Q: How does an antibody grip a surface where acidic side chains crowd around a small hydrophobic patch? That is the problem at this site on a (2Fe-2S)-binding protein from Zoogloeaceae.

The target is: MPTINVIEHNGIAHQLSADVGQSVMQAVTFAGISSMSADCGGACACATCHAYLDEAWMDRFPPVQETEDAMLDIVPERRPNSRLSCQLVLTEGMDGLTLHLPAAQF

The starting antibody Fv is: VH: QVQLVQSGAEVKKPGASVKVSCKASGYTFTDHSMHWVRQAPGQGLEWMGNIAPVVGIANYAEKFKNRVTMTRDTSISTAYMELSRLRSDDTAVYYCARKAHVRALAYWGQGTLVTVSS VL: DIVMTQSPLSLPVTPGEPASISCRSSQNLDYGSYPPYIEWYLQKPGQSPQLLIYKTSNLYSGVPDRFSGSGSGTDFTLKISRVEAEDVGVYYCFQTSQKPYTFGQGTKVEIK

The predicted pose of the binder on its target:
């Protein structure tokens, strides 16, 4: 079970135990972190699972696909490290994965 | 082959609205962001906004935010840009453009001239 | 808004000679180790814009290798190693690092 680090916009840090095969969105939502609403349930259709992936981890996931890119173009503050956390599937060796949540103002 | 075919030229009076269409073919319409860019005669390019067709949510440049509406009809693979309360300085060629895999606007429509004159 | 300022605005060239176009942003566009999201477009007379360069320095498919891009921070450059007659038109830089996305004002390249 990888342990992941989730840092809210206000700087509050959470350390979560997550399951291989879960999405990051699922792990954050199951932990009850309310700043991620995930209104679409992970269908890559609402952009409410927007997160900033720590730079060290960008190469550990598949590249942003076209549909994810189109959704990221409509989020309030897209950065080069923006991802939809529903598209980030946990695998073995991801202990210490770190991401930052946006202000969630959508 | 990716193609973006826009509706024909329009002549409008100040205060009217115009709705430009952009019909897409050769790709899965909902997989790619659609952008709108305009160019006044003899002037440079100006980004107006974009739409994510899978959800129909648009994002607008602040300059146009209260006058522009970007929509789409996924059943006919068509994006639309409507500009209201037209002024003479809205006379321009309006382009639709699609991002490619490289996160850049690789595919452009032929442009639609909108002329606003009294 | 990020203002993109091109220099020069008019660039008369002799075929076979190099050309260089500068684009300066009003804000630093670096973000960690990521390349800045700077694109270059050519609009030939009577045509829609066409993509040349993306992510500062990457040549788009089908674009001749006499074109190259470089830069970081606030300063970006498009170079043409040997200008050909087909290269005439207006060149635009474009940033997509921060909304609203903004173009430079254009550089008209023409044969002198």
């Amino acid at each position: 079970m990888p342990t992941i680090n989730v840092i809210e916009h206000n700087g509050i840090a959470h350390q979560l135990s997550a399951d291989v095969g879960q999405s990051v969105m699922q792990a954050v939502t199951f932990a009850g972190i309310s700043s991620m609403s995930a209104d679409c349930g992970g269908a890559c259709a609402c952009a409410t699972c927007h997160a900033y992936l720590d730079e060290a981890w960008m190469d550990r996931f598949p590249p942003v696909q076209e549909t994810e890119d189109a959704m990221l173009d409509i989020v309030p503050e897209r950065r080069p490290n923006s991802r939809l956390s529903c598209q980030l599937v946990l695998t073995e060796g991801m202990d210490g994965l770190t991401l930052h949540l946006p202000a969630a103002q959508f | 082959q990716v193609q973006l075919v826009q509706s024909g030229a329009e002549v409008k009076k100040p205060g009217a609205s115009v709705k430009v269409s952009c019909k897409a073919s050769g790709y899965t319409f909902t997989d790619h962001s659609m952008h709108w860019v305009r160019q006044a005669p003899g002037q440079g390019l100006e980004w107006m906004g974009n739409i994510a067709p899978v959800v129909g949510i648009a994002n607008y440049a602040e300059k146009f935010k209260n006058r522009v509406t970007m929509t789409r009809d996924t059943s006919i693979s068509t994006a639309y840009m409507e500009l209201s309360r037209l002024r003479s300085d809205d006379t321009a060629v309006y382009y639709c453009a699609r991002k490619a895999h490289v996160r850049a606007l690789a595919y452009w429509g032929q442009g639609t001239l909108v002329t606003v004159s009294s | 808004d990020i203002v993109m300022t091109q220099s020069p605005l008019s660039l008369p060239v002799t075929p076979g000679e190099p050309a260089s176009i500068s684009c300066r942003s009003s804000q630093n566009l670096d973000y960690g180790s990521y390349p800045p999201y700077i694109e270059w477009y050519l609009q030939k007379p009577g045509q829609s814009p066409q993509l040349l360069i993306y992510k500062t320095s990457n040549l788009y498919s089908g674009v001749p290798d006499r074109f190259s891009g470089s830069g970081s921070g606030t300063d970006f450059t498009l170079k043409i190693s040997r200008v050909e007659a087909e290269d005439v038109g207006v060149y635009y830089c474009f940033q997509t690092s921060q909304k609203p996305y903004t173009f430079g004002q254009g550089t008209k390249v023409e044969i002198k």

A: It needs to cover the nonpolar patch while giving nearby carboxylates polar partners. All structures and outcomes here are predictions, with no experiment behind them. Binder residues are marked heavy or light, and numbering runs sequentially along each chain.

At the start, heavy S33, heavy H35 and light Y101 hydrogen-bond to target D73, while heavy K99 forms salt bridges with target D69 and D73. Heavy CDR2 covers target M71 and I74, and aromatic residues of light CDR1 gather around target P80.

Q: What does heavy S33→T do?

A: It is predicted to improve binding, and this candidate becomes the working design. Threonine keeps serine's hydrogen bond to target D73 and its contact with A70, and also packs against D73. The extra methyl probably tightens the fit, although heavy K99 loses its salt bridge to target D69.

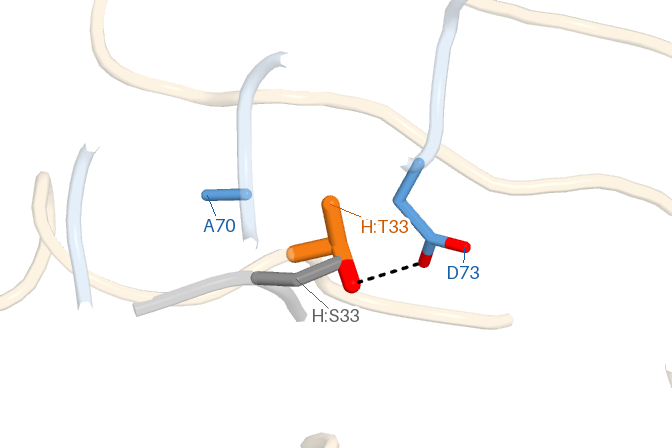
Heavy S33→T beside target A70 and D73, with the old side chain gray, the new one orange and target residues blue. Only one of the repeated predictions is pictured each time, with dashes for its possible hydrogen bonds; the description keeps to bonds found in a majority of the models.

Q: What about heavy A52→G and R103→I with light S33→E and S97→D?

A: Predicted binding is much weaker. Heavy R103 gives up its salt bridge to target D69, heavy A52 its methyl against I74, and light S33 the hydroxyl available to E55. No reliable complex emerges. Removing a positive charge and adding two negative ones plausibly repels this acidic site, but no single change can be blamed.

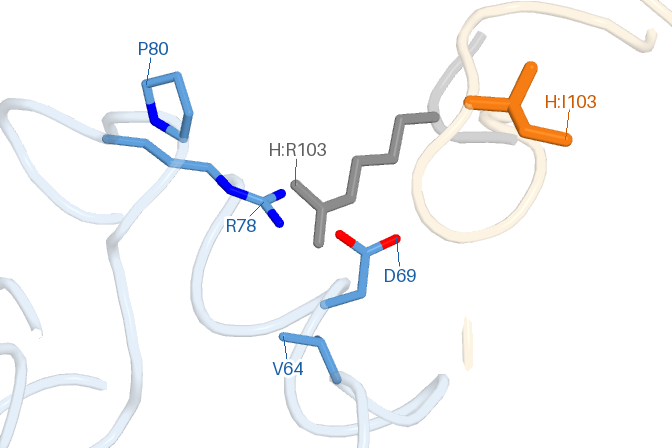
Heavy R103→I with target V64, D69, R78 and P80.

Q: And heavy D31→H, T33→H and R103→H with light Y34→E?

A: The calculation strongly disfavors the set. The original heavy residues hydrogen-bond to target T67 and D73 and pair with D69, while light Y34 rests on target E55, P80 and N81. The new contacts are uncertain, but mostly neutral histidine may replace arginine poorly, and glutamate may repel E55.

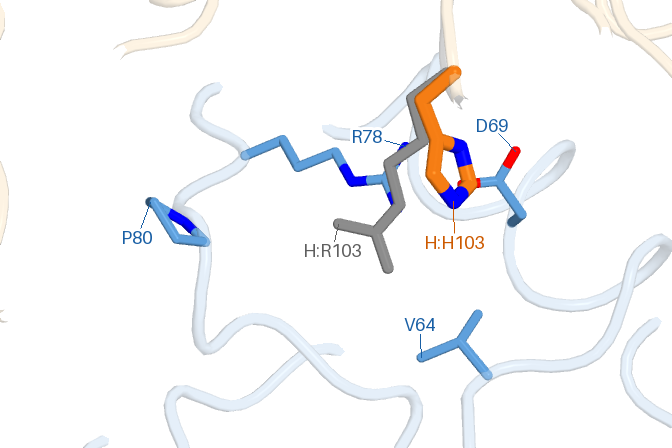
Heavy R103→H overlaid on the earlier pose, near target D69 and R78.

Q: How does light Y31→L fare?

A: It is predicted to destabilize the complex greatly, leaving no dependable binding geometry. Tyrosine lies along target R79, P80 and N81 and hydrogen-bonds to N81. Leucine has neither the flat ring nor the hydroxyl, and either loss could matter.

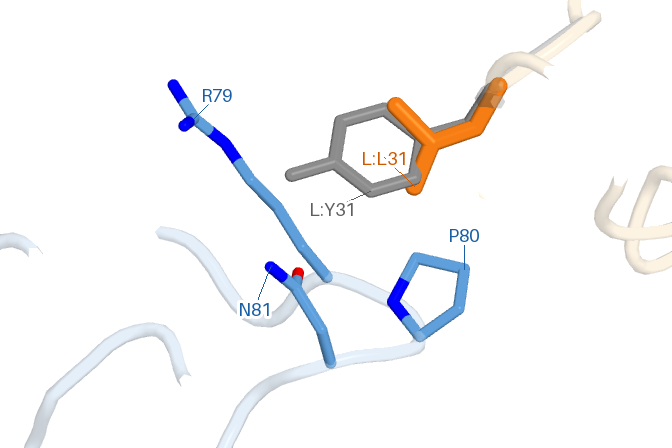
Light Y31→L superimposed on the earlier pose, with target R79, P80 and N81.

Q: What happens with heavy V55→L?

A: This candidate is expected to be a far weaker binder. Valine touches target A45 and M71. Leucine keeps both and reaches C46, but neighboring heavy V54 loses contact with target M71. In this setting, the longer side chain may nudge the loop out of position.

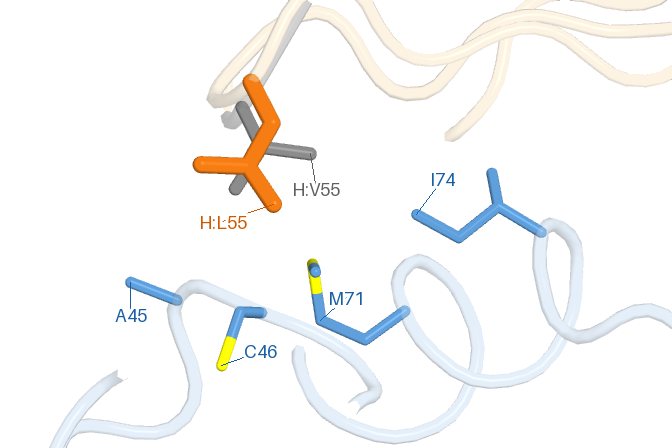
Heavy V55→L among target A45, C46, M71 and I74.

Q: And heavy T33→K?

A: It is predicted to impair binding severely. Threonine fits against target A70 and hydrogen-bonds to D73, whereas with lysine the antibody cannot be placed reliably. Opposite charges attract, but lysine is probably too long for a spot that accommodates serine and threonine.

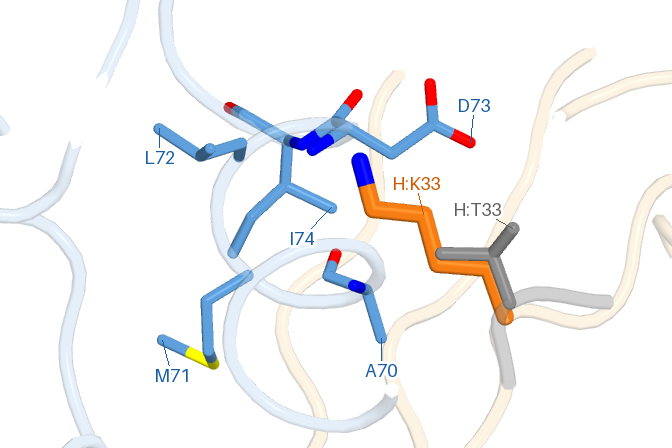
Heavy T33→K laid onto the earlier pose, near target A70, D73 and I74.

Q: What does heavy V54→A do?

A: Predicted binding is about the same, so valine stays. Alanine gives up the contact with target M71 and finds no lasting replacement, suggesting that this contact contributes little. Its loss alone is therefore unlikely to explain the heavy V55→L result.

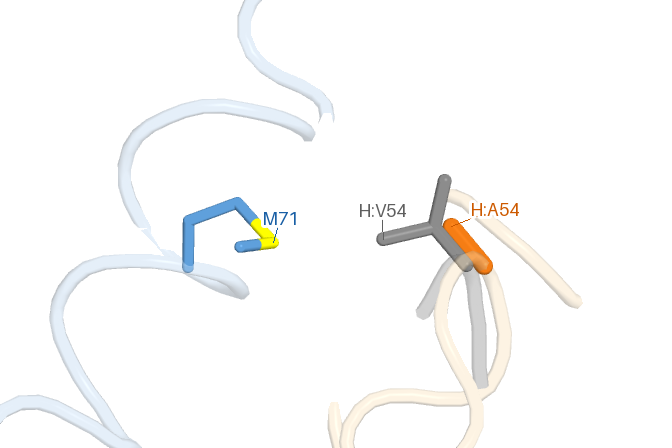
Heavy V54→A beside target M71.

Q: What about light Y34→F?

A: The calculation favors it, and it joins the working design. Both rings pack against target E55, P80 and N81, so the contacts do not explain the gain. Perhaps the ring does the useful work, while the hydroxyl costs energy to remove from water.

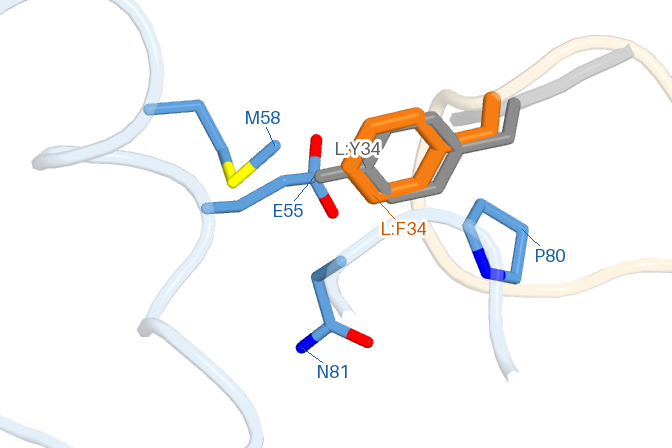
Light Y34→F with target E55, M58, P80 and N81.

Q: How does heavy A52→L compare?

A: Predicted binding is essentially unchanged, and alanine is retained. Leucine extends the contact from target I74 to A70 and M71. However, heavy D31 loses its contacts with target E66 and T67, and heavy V54 leaves M71, so gains and losses may cancel.

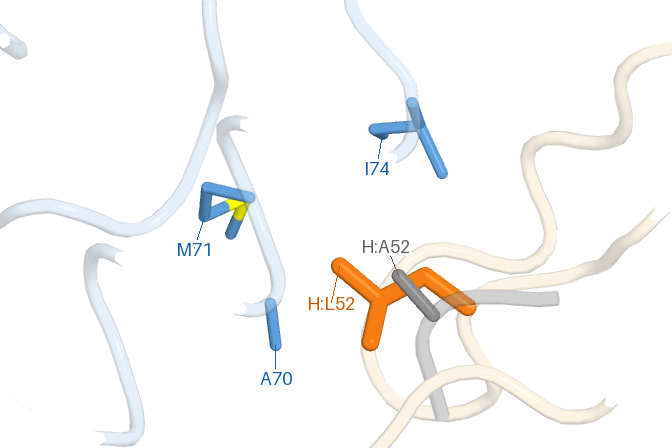
Heavy A52→L with target A70, M71 and I74.

Q: And heavy H101→D?

A: The calculation has no real preference, so histidine remains. In the working design it has no persistent target partner. Aspartate sits near the like charge of target E66, and heavy H35 loses its hydrogen bond to target D73. The contacts leave it unclear why this is tolerated.

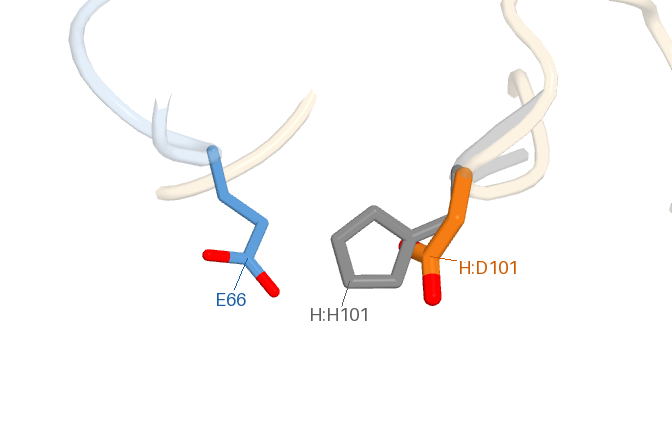
Heavy H101→D near target E66.

Q: What does heavy A52→G do by itself?

A: It leaves predicted binding about level and is not adopted. Glycine only grazes target I74, where alanine packs, and heavy V54 slips off target M71. The methyl seems dispensable, which points toward the other changes, or their combination, in the earlier candidate containing this glycine.

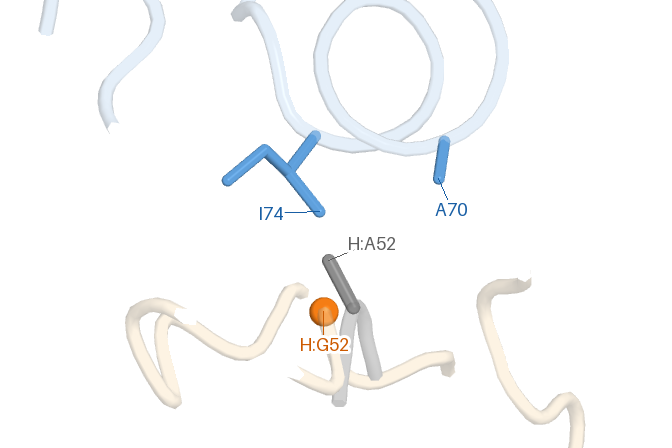
Heavy A52→G beside target A70 and I74.

Q: What about heavy V54→L and V55→M with light G32→Y and K99→L?

A: Together they are predicted to destabilize the complex sharply, and no trustworthy arrangement results. Both heavy valines originally touch target M71, and light G32 skims target E55. Light K99 hydrogen-bonds to the target backbone at D73 and V75, which a leucine side chain cannot do. That loss or the added bulk could be responsible.

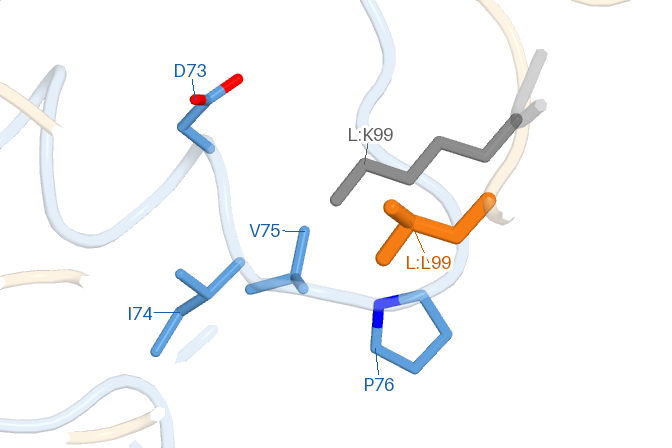
Light K99→L with target D73, I74, V75 and P76.

Q: And light G32→K?

A: Predicted binding hardly moves, so glycine stays. Lysine packs against target E55, which glycine scarcely reaches, and heavy K99 regains its salt bridge to target D69. The new lysine forms no salt bridge itself, which may limit its value.

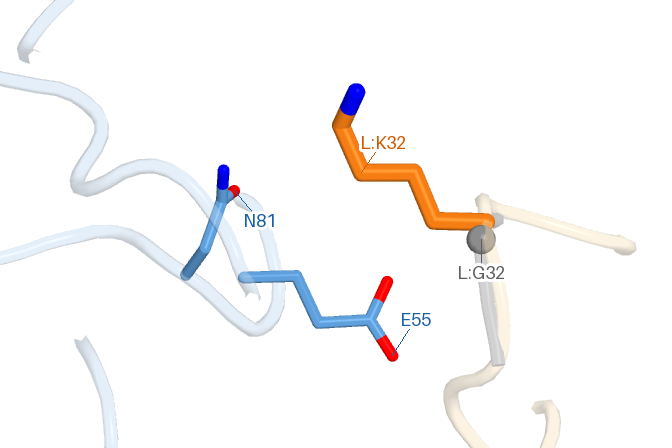
Light G32→K near target E55 and N81.

Q: What comes of heavy A52→L, V55→L and A106→G with light I38→L?

A: This combination is predicted to stabilize the complex, and all four changes enter the working design. Heavy L52 spans target A70, M71 and I74, where alanine reaches only I74. Heavy L55 keeps target A45 but leaves M71. Heavy H32 gains a hydrogen bond to target E66 and heavy K99 a salt bridge to D69, while heavy D31 and H35 lose hydrogen bonds.

Heavy G106 and light L38 make no steady target contact, so any effect is presumably indirect. Singly, in earlier working designs, heavy L52 is neutral and heavy L55 strongly disfavored. The changes therefore seem to depend on their surroundings, and none earns the credit alone.

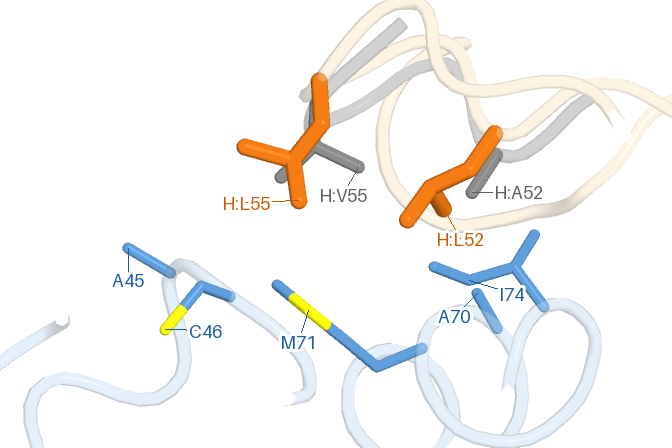
Heavy V55→L and A52→L with target A45, C46, A70, M71 and I74.

Q: How does light F34→S fare?

A: Predicted binding is far weaker. Serine loses the ring's packing against target E55, P80 and N81, and heavy H32 lets go of target E66. New hydrogen bonds appear elsewhere, to target E55, D59 and D73, but apparently cannot make up for the aromatic surface.

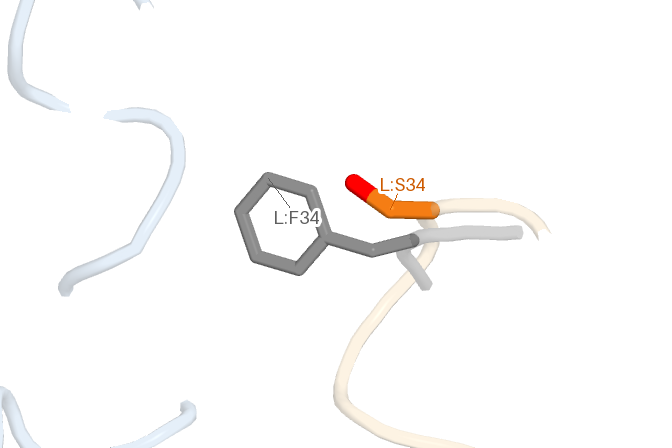
Light F34→S, with the old binder laid onto the new pose.

Q: What about heavy T33→S, L55→V and I57→H with light L38→I?

A: This candidate is expected to be a weaker binder. Heavy S33 keeps the hydrogen bond to target D73 but loses A70, and heavy V55 only brushes target A45 and I74. Heavy H57 still meets target I74 and F106, though it is more polar than isoleucine, and light I38 has no steady contact. Poorer nonpolar packing is a plausible shared cause.

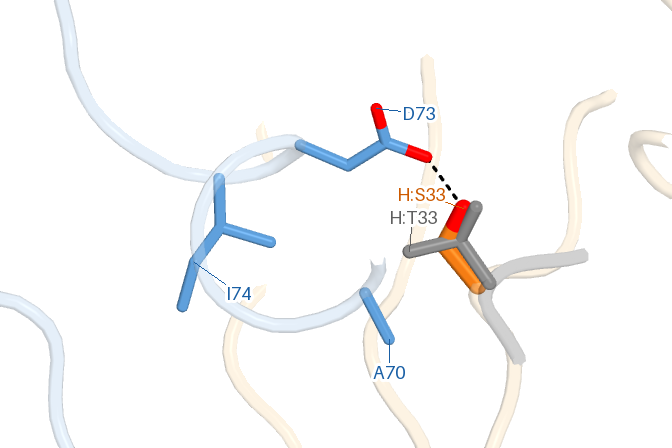
Heavy T33→S with target A70, D73 and I74.

Q: And heavy T33→R, L55→W and N59→Y with light F34→E?

A: The set is heavily disfavored by the calculation, with no credible placement on the target. Larger residues replace heavy T33 against target D73, heavy L55 against A45, and heavy N59 at the fringe of D73 and I74. Light F34 trades its ring for a negative charge near target E55. Crowding and repulsion may both contribute.

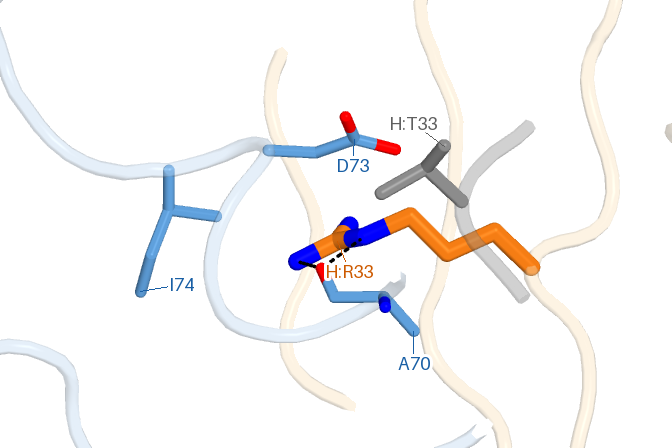
Heavy T33→R with target A70, D73 and I74.

Q: Which design comes out best overall?

A: It is the one carrying heavy S33→T, A52→L, V55→L and A106→G with light Y34→F and I38→L. Its predicted binding is much stronger than the starting design's, although confidence in the modelled interface is moderate.

Its sequence is: VH: QVQLVQSGAEVKKPGASVKVSCKASGYTFTDHTMHWVRQAPGQGLEWMGNILPVLGIANYAEKFKNRVTMTRDTSISTAYMELSRLRSDDTAVYYCARKAHVRALGYWGQGTLVTVSS VL: DIVMTQSPLSLPVTPGEPASISCRSSQNLDYGSFPPYLEWYLQKPGQSPQLLIYKTSNLYSGVPDRFSGSGSGTDFTLKISRVEAEDVGVYYCFQTSQKPYTFGQGTKVEIK

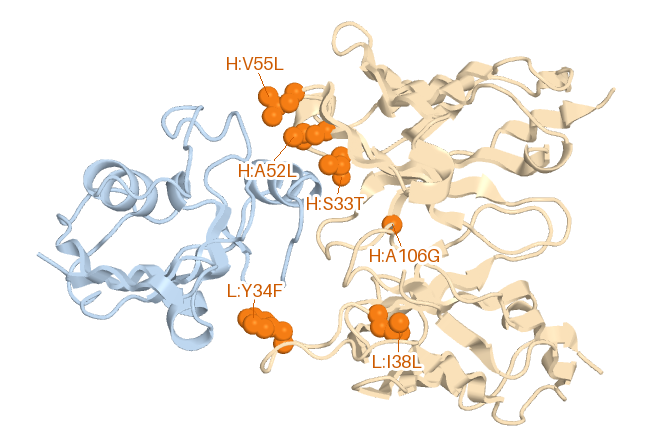
The whole final complex, with the target pale blue, the binder pale orange and side chains that differ from the start as orange spheres.

Q: So what does this target want from a binder?

A: The predictions favor a small hydroxyl-bearing residue at heavy 33, preferably threonine, against target A70 and D73. Around target P80 and N81 they favor aromatic rings, with tyrosine at light 31 and phenylalanine at light 34. Aliphatic side chains at heavy 52, 55 and 57 cover the hydrophobic patch, though leucine at heavy 55 is favored only alongside other changes.

The favored designs also keep heavy K99 and R103 near the target's carboxylates and light K99 at its backbone, although no candidate isolates their contributions. The predictions argue against long side chains at heavy 33, losing either of those light-chain rings, and combinations that strip positive charge while adding acids to face this acidic surface.